The target is an SH3b domain-containing protein from Parageobacillus caldoxylosilyticus. The site spans its N-terminal helical region and the neighboring strands and loops, a surface where aromatic and aliphatic side chains lie among charged ones.

Target sequence: MKHKNTILKQVRKEYKNKEYTFEELKPFRMVSTSQLTVRQTNKKNTKAIDTLHFGQVVRVIEKRKNWTFVAYQKEDGEVVKGWVLTRYLEKLTK

The starting design is an 84-residue minibinder with four helices: LNFELLSMAREVLKFLKKYGFSRRVSLRVLKLFYRYAKSPKSIARFIEKLNKFLDKEYKKNPKGKSNAKKFIKELEKYFRKIFQ

Here is the predicted structure of the unmutated complex.
Amino acid sequence: MKHKNTILKQVRKEYKNKEYTFEELKPFRMVSTSQLTVRQTNKKNTKAIDTLHFGQVVRVIEKRKNWTFVAYQKEDGEVVKGWVLTRYLEKLTK
Amino acid sequence: LNFELLSMAREVLKFLKKYGFSRRVSLRVLKLFYRYAKSPKSIARFIEKLNKFLDKEYKKNPKGKSNAKKFIKELEKYFRKIFQ
């Protein structure tokens, strides 16, 4: 209850009756698989540092053919960066 | 995209799971949400577009249509509470 009023004020202030543009959504991707392993490097046999879940949104930092380097914020506020398989990232546009 | 929109998207995903929607349909619904979730008026447009999408998706599936209507009612209730 106590956080809902603040969220409403912030949403109204930040997004005055506008749709997100293509350019605003272009840097972001949504995880399209149940569990997506985040790795330290762009290789399968390297250390897993986190797991993303269906519907989570990440920011693309660097895209390669099979691997994409992403940034996202965890619920505790920590920013995580790592490599994920490109095939499991969906564009938010179209 | 800010943290508050991501929180609302998590709630939309919870409702999608509760009502048993497929991953394909759920992905499309979340894409609609992110496109229209900028303001209270944009949420109304999200609900409108969502109704059209789910009506089309379950055109020949009365049980699916009934389920989708319940899902949309729950979403409307959630958003009314958030945007009061």

All structures and outcomes here are computed, with each verdict coming from a model of the complex and none from an experiment. Every swap is made in the binder, and each variant is compared with the reference, the best design up to that point.

The first variant, P40→I, leaves predicted affinity about the same. In this loop after helix 2, neither proline nor isoleucine makes steady contact with the target, so the added hydrophobic surface seems to find no partner. The starting design remains the reference.

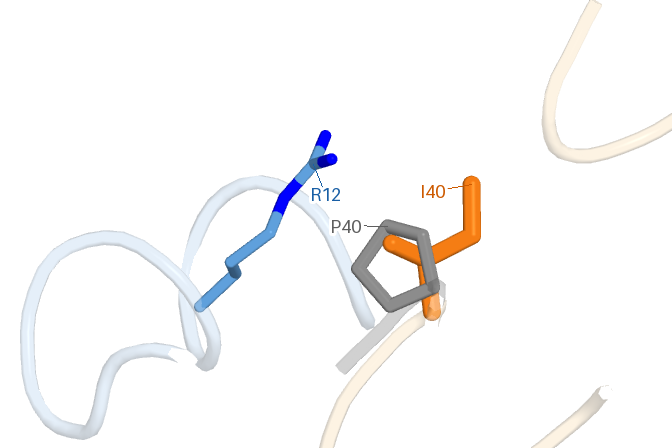
P40→I near target R12, with the old side chain in gray, the new one in orange and target residues in blue. In every panel, a dashed line is a polar contact in that particular model; some don't hold up in repeat predictions, and the text doesn't count them.

With N2→I, the binder is predicted to bind far more tightly. Asparagine, in the N-terminal loop, hydrogen bonds to target E14, whereas isoleucine packs against target L25 and F28. Covering this hydrophobic patch is probably worth more than a polar bond that water can replace, though new contacts nearby, including binder L1's backbone bond to target Y20, may contribute. This variant becomes the reference.

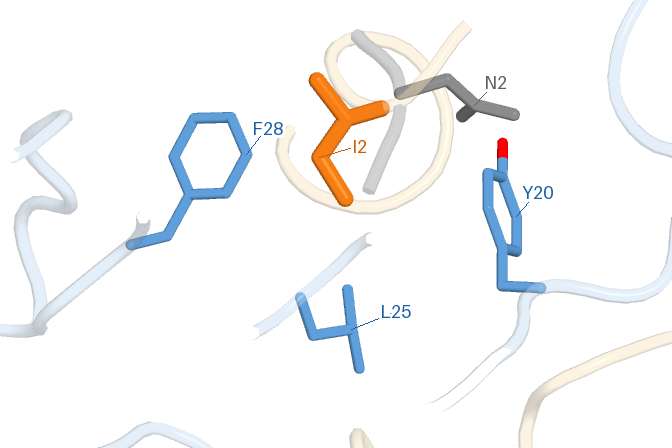
N2→I with target Y20, L25 and F28, the old binder laid onto the new pose.

Next door, L1→I is predicted to be tolerated, without benefit. Leucine rests on target Y20 and bonds to it through the backbone, while isoleucine only grazes Y20 and E24. Binder I2 now reaches Y20, which may make up the difference. The swap is not kept.

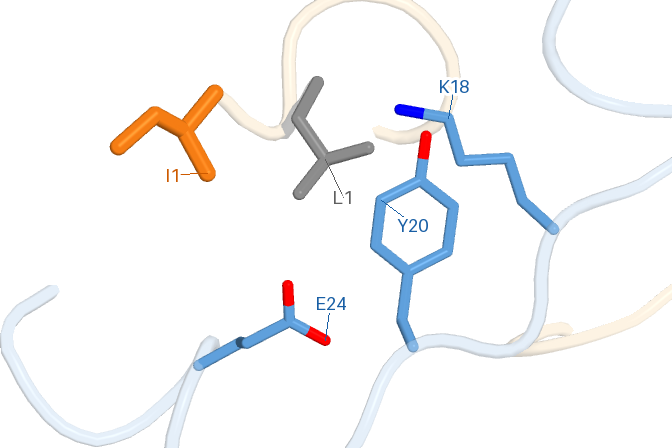
L1→I with target K18, Y20 and E24.

Pairing L27→W with I43→W gives a poorer predicted binder. On helix 2, L27 lies against target M30, F54 and E90, and tryptophan extends this to V31 and S32. However, binder K31 loses its salt bridge to target E90, and binder L30 leaves target F54. On helix 3, I43 skims target Y15 and W43 has no steady partner. The large ring at 27 may crowd its neighbors, but either swap could be responsible. Both are dropped.

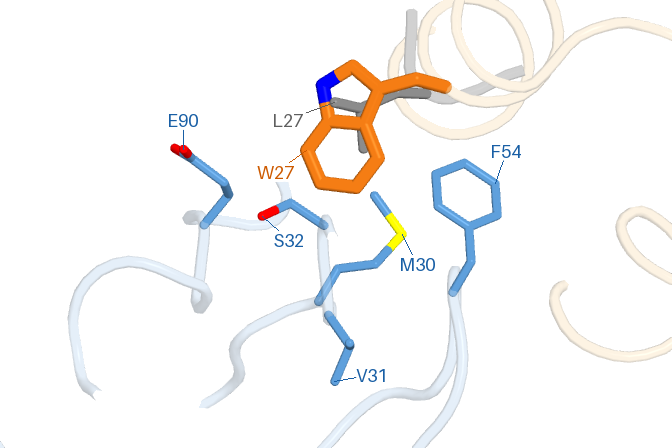
L27→W with target M30, V31, S32, F54 and E90.

Predicted affinity increases with L6→I. Both isomers pack from helix 1 onto target V57, so that contact alone does not explain the gain. Isoleucine branches closer to the backbone and may seat the helix differently: binder I2 picks up target Y20 and binder F3 picks up target Q10, although L1 loses its backbone bond. I6 joins the reference.

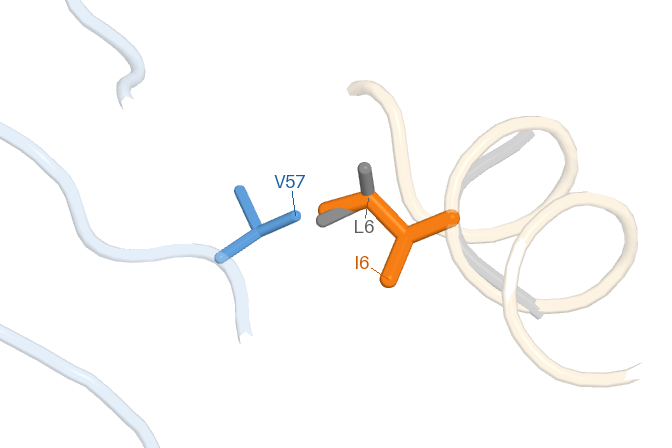
L6→I with target V57.

The variant carrying L5→M and S7→T, both in helix 1, is predicted to bind more weakly. Methionine lies on target Y20 as leucine does, and threonine packs on target I7 and V11, which serine only brushes. Meanwhile, binder I2 loses target Y20, and binder L13 and K38 lose target G55 and L25, respectively. These losses may outweigh the local gain, though neither swap can be singled out. The reference stands.

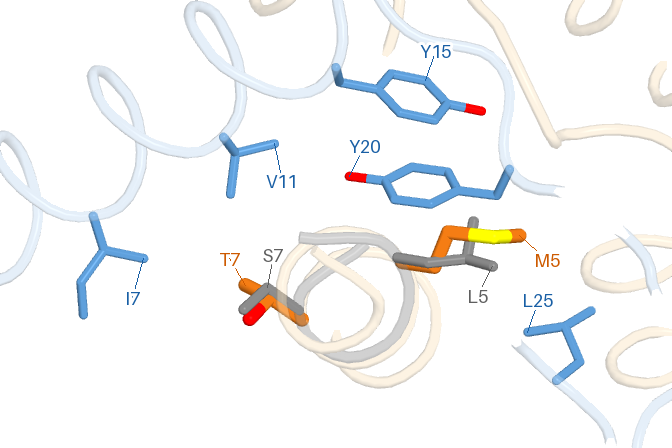
L5→M and S7→T with target I7, V11, Y15, Y20 and L25.

F15→L together with K38→R yields a better predicted binder. Position 15, in helix 1, has no steady target contact with either residue. At the end of helix 2, K38 packs on target Y20 and L25 and forms a backbone-to-backbone hydrogen bond with Y20. Arginine keeps that bond, adds one from its side chain to the Y20 backbone, and packs on Y20 and F22. Its guanidinium group, a good hydrogen bond donor, offers a plausible explanation, but an indirect effect of L15 cannot be excluded. Both swaps are carried forward.

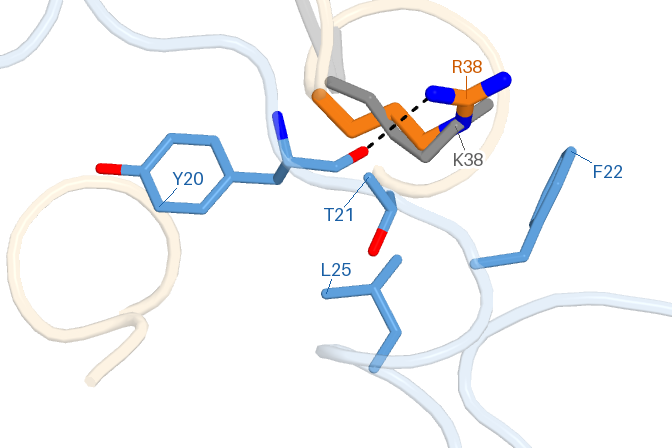
K38→R with target Y20, T21, F22 and L25.

E4→I makes little difference to predicted affinity. This helix 1 glutamate packs on target V11 and E14, forms a salt bridge with K18 and hydrogen bonds to Y20, but also puts its negative charge close to that of E14. Isoleucine packs on target Q10, V11, E14 and Y15. Lost polar bonds appear to be balanced by wider packing and relief from repulsion. The reference keeps E4.

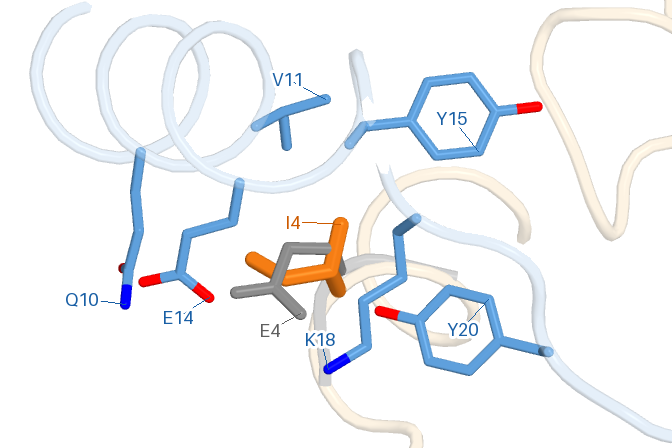
E4→I with target Q10, V11, E14, Y15, K18 and Y20.

A smaller replacement, E4→S, is also predicted to be neutral. Serine gives up the bonds to target K18 and Y20, stays against V11 and hydrogen bonds to E14, the residue that glutamate repels. Quite different side chains seem to reach a similar balance here, and the reference is unchanged.

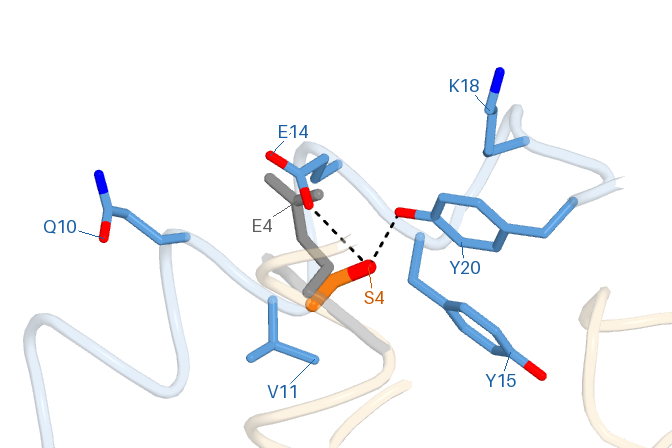
E4→S with target Q10, V11, E14, Y15, K18 and Y20.

Combining I6→N and R38→W is predicted to be severely damaging. Polar asparagine hardly reaches target V57, where isoleucine packs. Tryptophan lies against target K18 and Y20 but loses arginine's hydrogen bonds and its contact with F22. The pose shifts, and binder E4 and L5 part from target Y20. Either swap could unsettle the interface, and neither is retained.

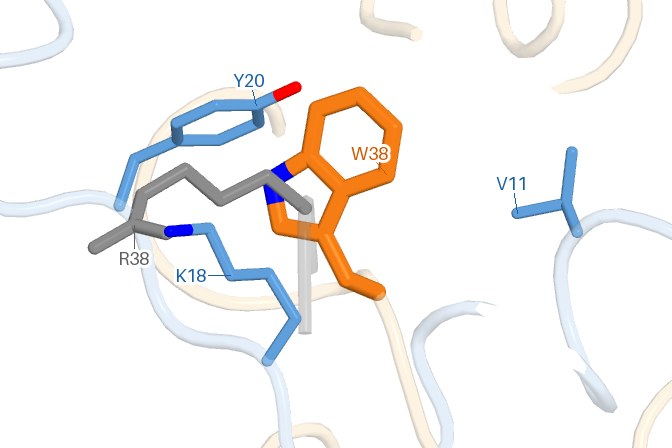
R38→W with target V11, K18 and Y20, the old binder laid onto the new pose.

On its own, R38→D leaves predicted affinity far lower. Aspartate makes only glancing contact with target Y20, the hydrogen bonds and F22 packing disappear, and the pose shifts. A short, negative side chain cannot donate arginine's bond, and it may be unwelcome near a target segment bearing E19 and E24. This single swap suggests that position 38 helps hold the binder in place. R38 stays.

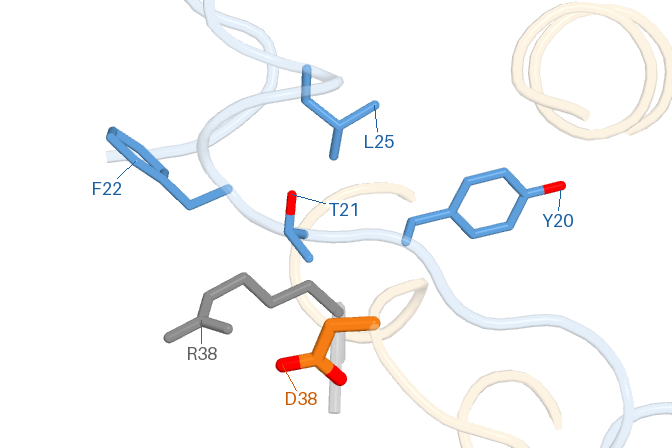
R38→D with target Y20, T21, F22 and L25.

After R23→Q, the design is predicted to bind about as tightly as before. Arginine, early in helix 2, lies across target T33, S34 and F54. Glutamine keeps the F54 contact and hydrogen bonds to S34, so a positive charge seems unnecessary here. With no gain, the swap is set aside.

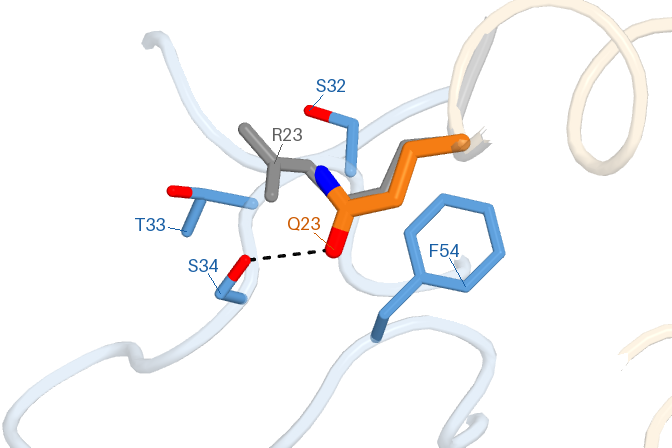
R23→Q with target S32, T33, S34 and F54.

Predicted affinity decreases with I6→M. Methionine still packs on target V57, but binder L13 loses target G55, and binder K31 no longer packs on target M30 and E90. Since leucine also trails isoleucine, hydrophobicity alone seems insufficient, and the compact, beta-branched shape may position the binder better. The reference retains I6.

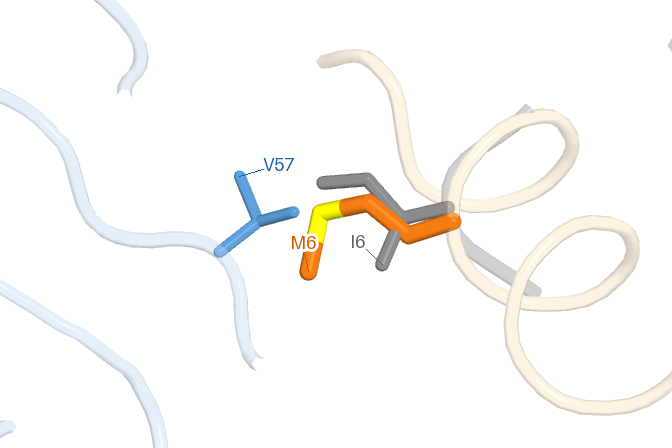
I6→M with target V57.

The pair M8→I and K31→F is predicted to bind more weakly. At position 8 in helix 1, both residues pack on target V11 and Y15. At 31, phenylalanine keeps lysine's packing on target M30 and E90 and adds L92 and K94, but cannot form the salt bridge to E90. That bridge is also lost in the L27→W, I43→W variant, which hints that it matters, although neither pair isolates its effect. Both swaps are discarded.

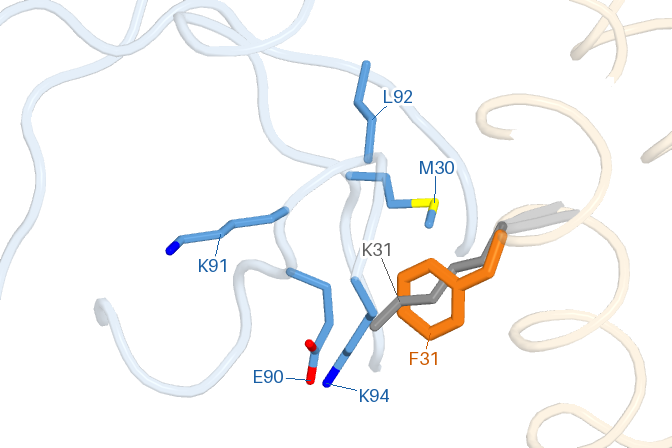
K31→F with target M30, E90, K91, L92 and K94.

F83→A is predicted to be tolerated, with no clear change. The phenylalanine on helix 4 packs against target Y15 and K16, while alanine makes no steady contact. Binder I82 takes up contact with Y15, perhaps compensating for the missing ring. The reference stays as it is.

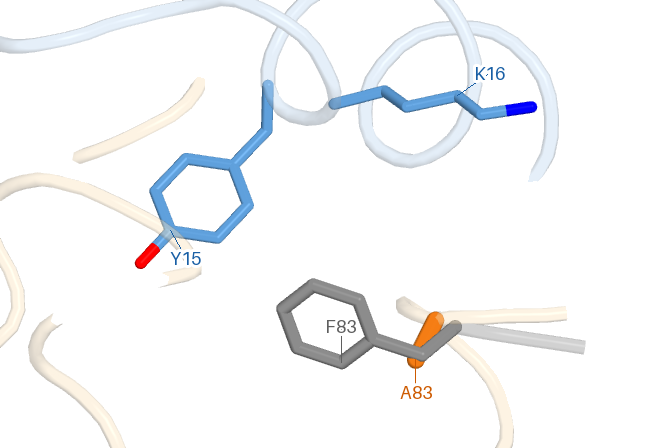
F83→A with target Y15 and K16.

For Y78→L, predicted affinity is lower. This helix 4 tyrosine only just reaches target L8, and leucine has no steady partner, so direct contacts explain little. The ring may instead support the binder's own helical packing. Y78 is kept.

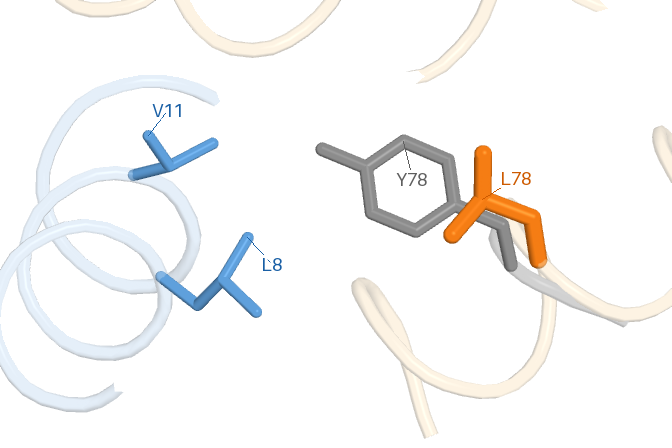
Y78→L with target L8 and V11.

The best design overall carries N2→I, L6→I, F15→L and K38→R. It is predicted to bind far more tightly than the starting design, and its interface is modelled with confidence.

Final sequence: LIFELISMAREVLKLLKKYGFSRRVSLRVLKLFYRYARSPKSIARFIEKLNKFLDKEYKKNPKGKSNAKKFIKELEKYFRKIFQ

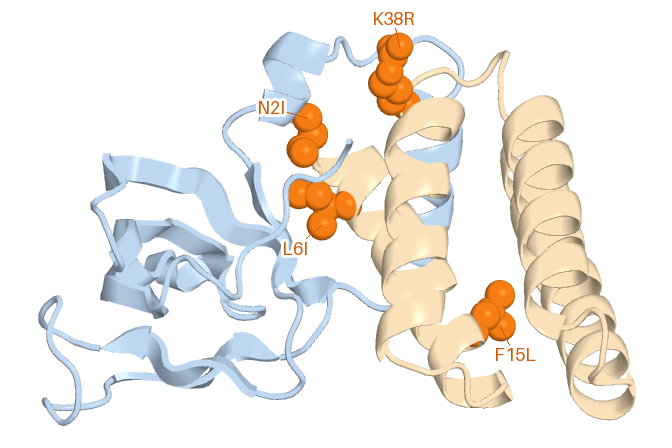
The final complex, with the target in pale blue, the binder in pale orange and side chains that differ from the start as orange spheres.

Against this target, the predictions favor hydrophobic packing supported by well-placed polar bonds. The clearest preferences are isoleucine at binder position 2, against target Y20 and F28, isoleucine at 6, against target V57, and a long, positive side chain at 38, where arginine bonds to the backbone of target Y20 and packs on F22. Around these, binder L5 covers target Y20 and L25, M8 meets target V11 and Y15, and L13, L27 and L30 gather on target F54, while K31 pairs with target E90. The specific needs of these supporting positions are less certain, since none is changed alone.

Binder positions 1, 4, 23, 40 and 83 accept the swaps tried with little predicted effect. The predictions argue against aspartate at 38, methionine or leucine in place of isoleucine at 6, and leucine at 78. On the weaker evidence of paired swaps, they also disfavor asparagine at 6 and bulky aromatics at 27, 31 and 38, where the variants lose a salt bridge or hydrogen bonds that the reference makes to the target.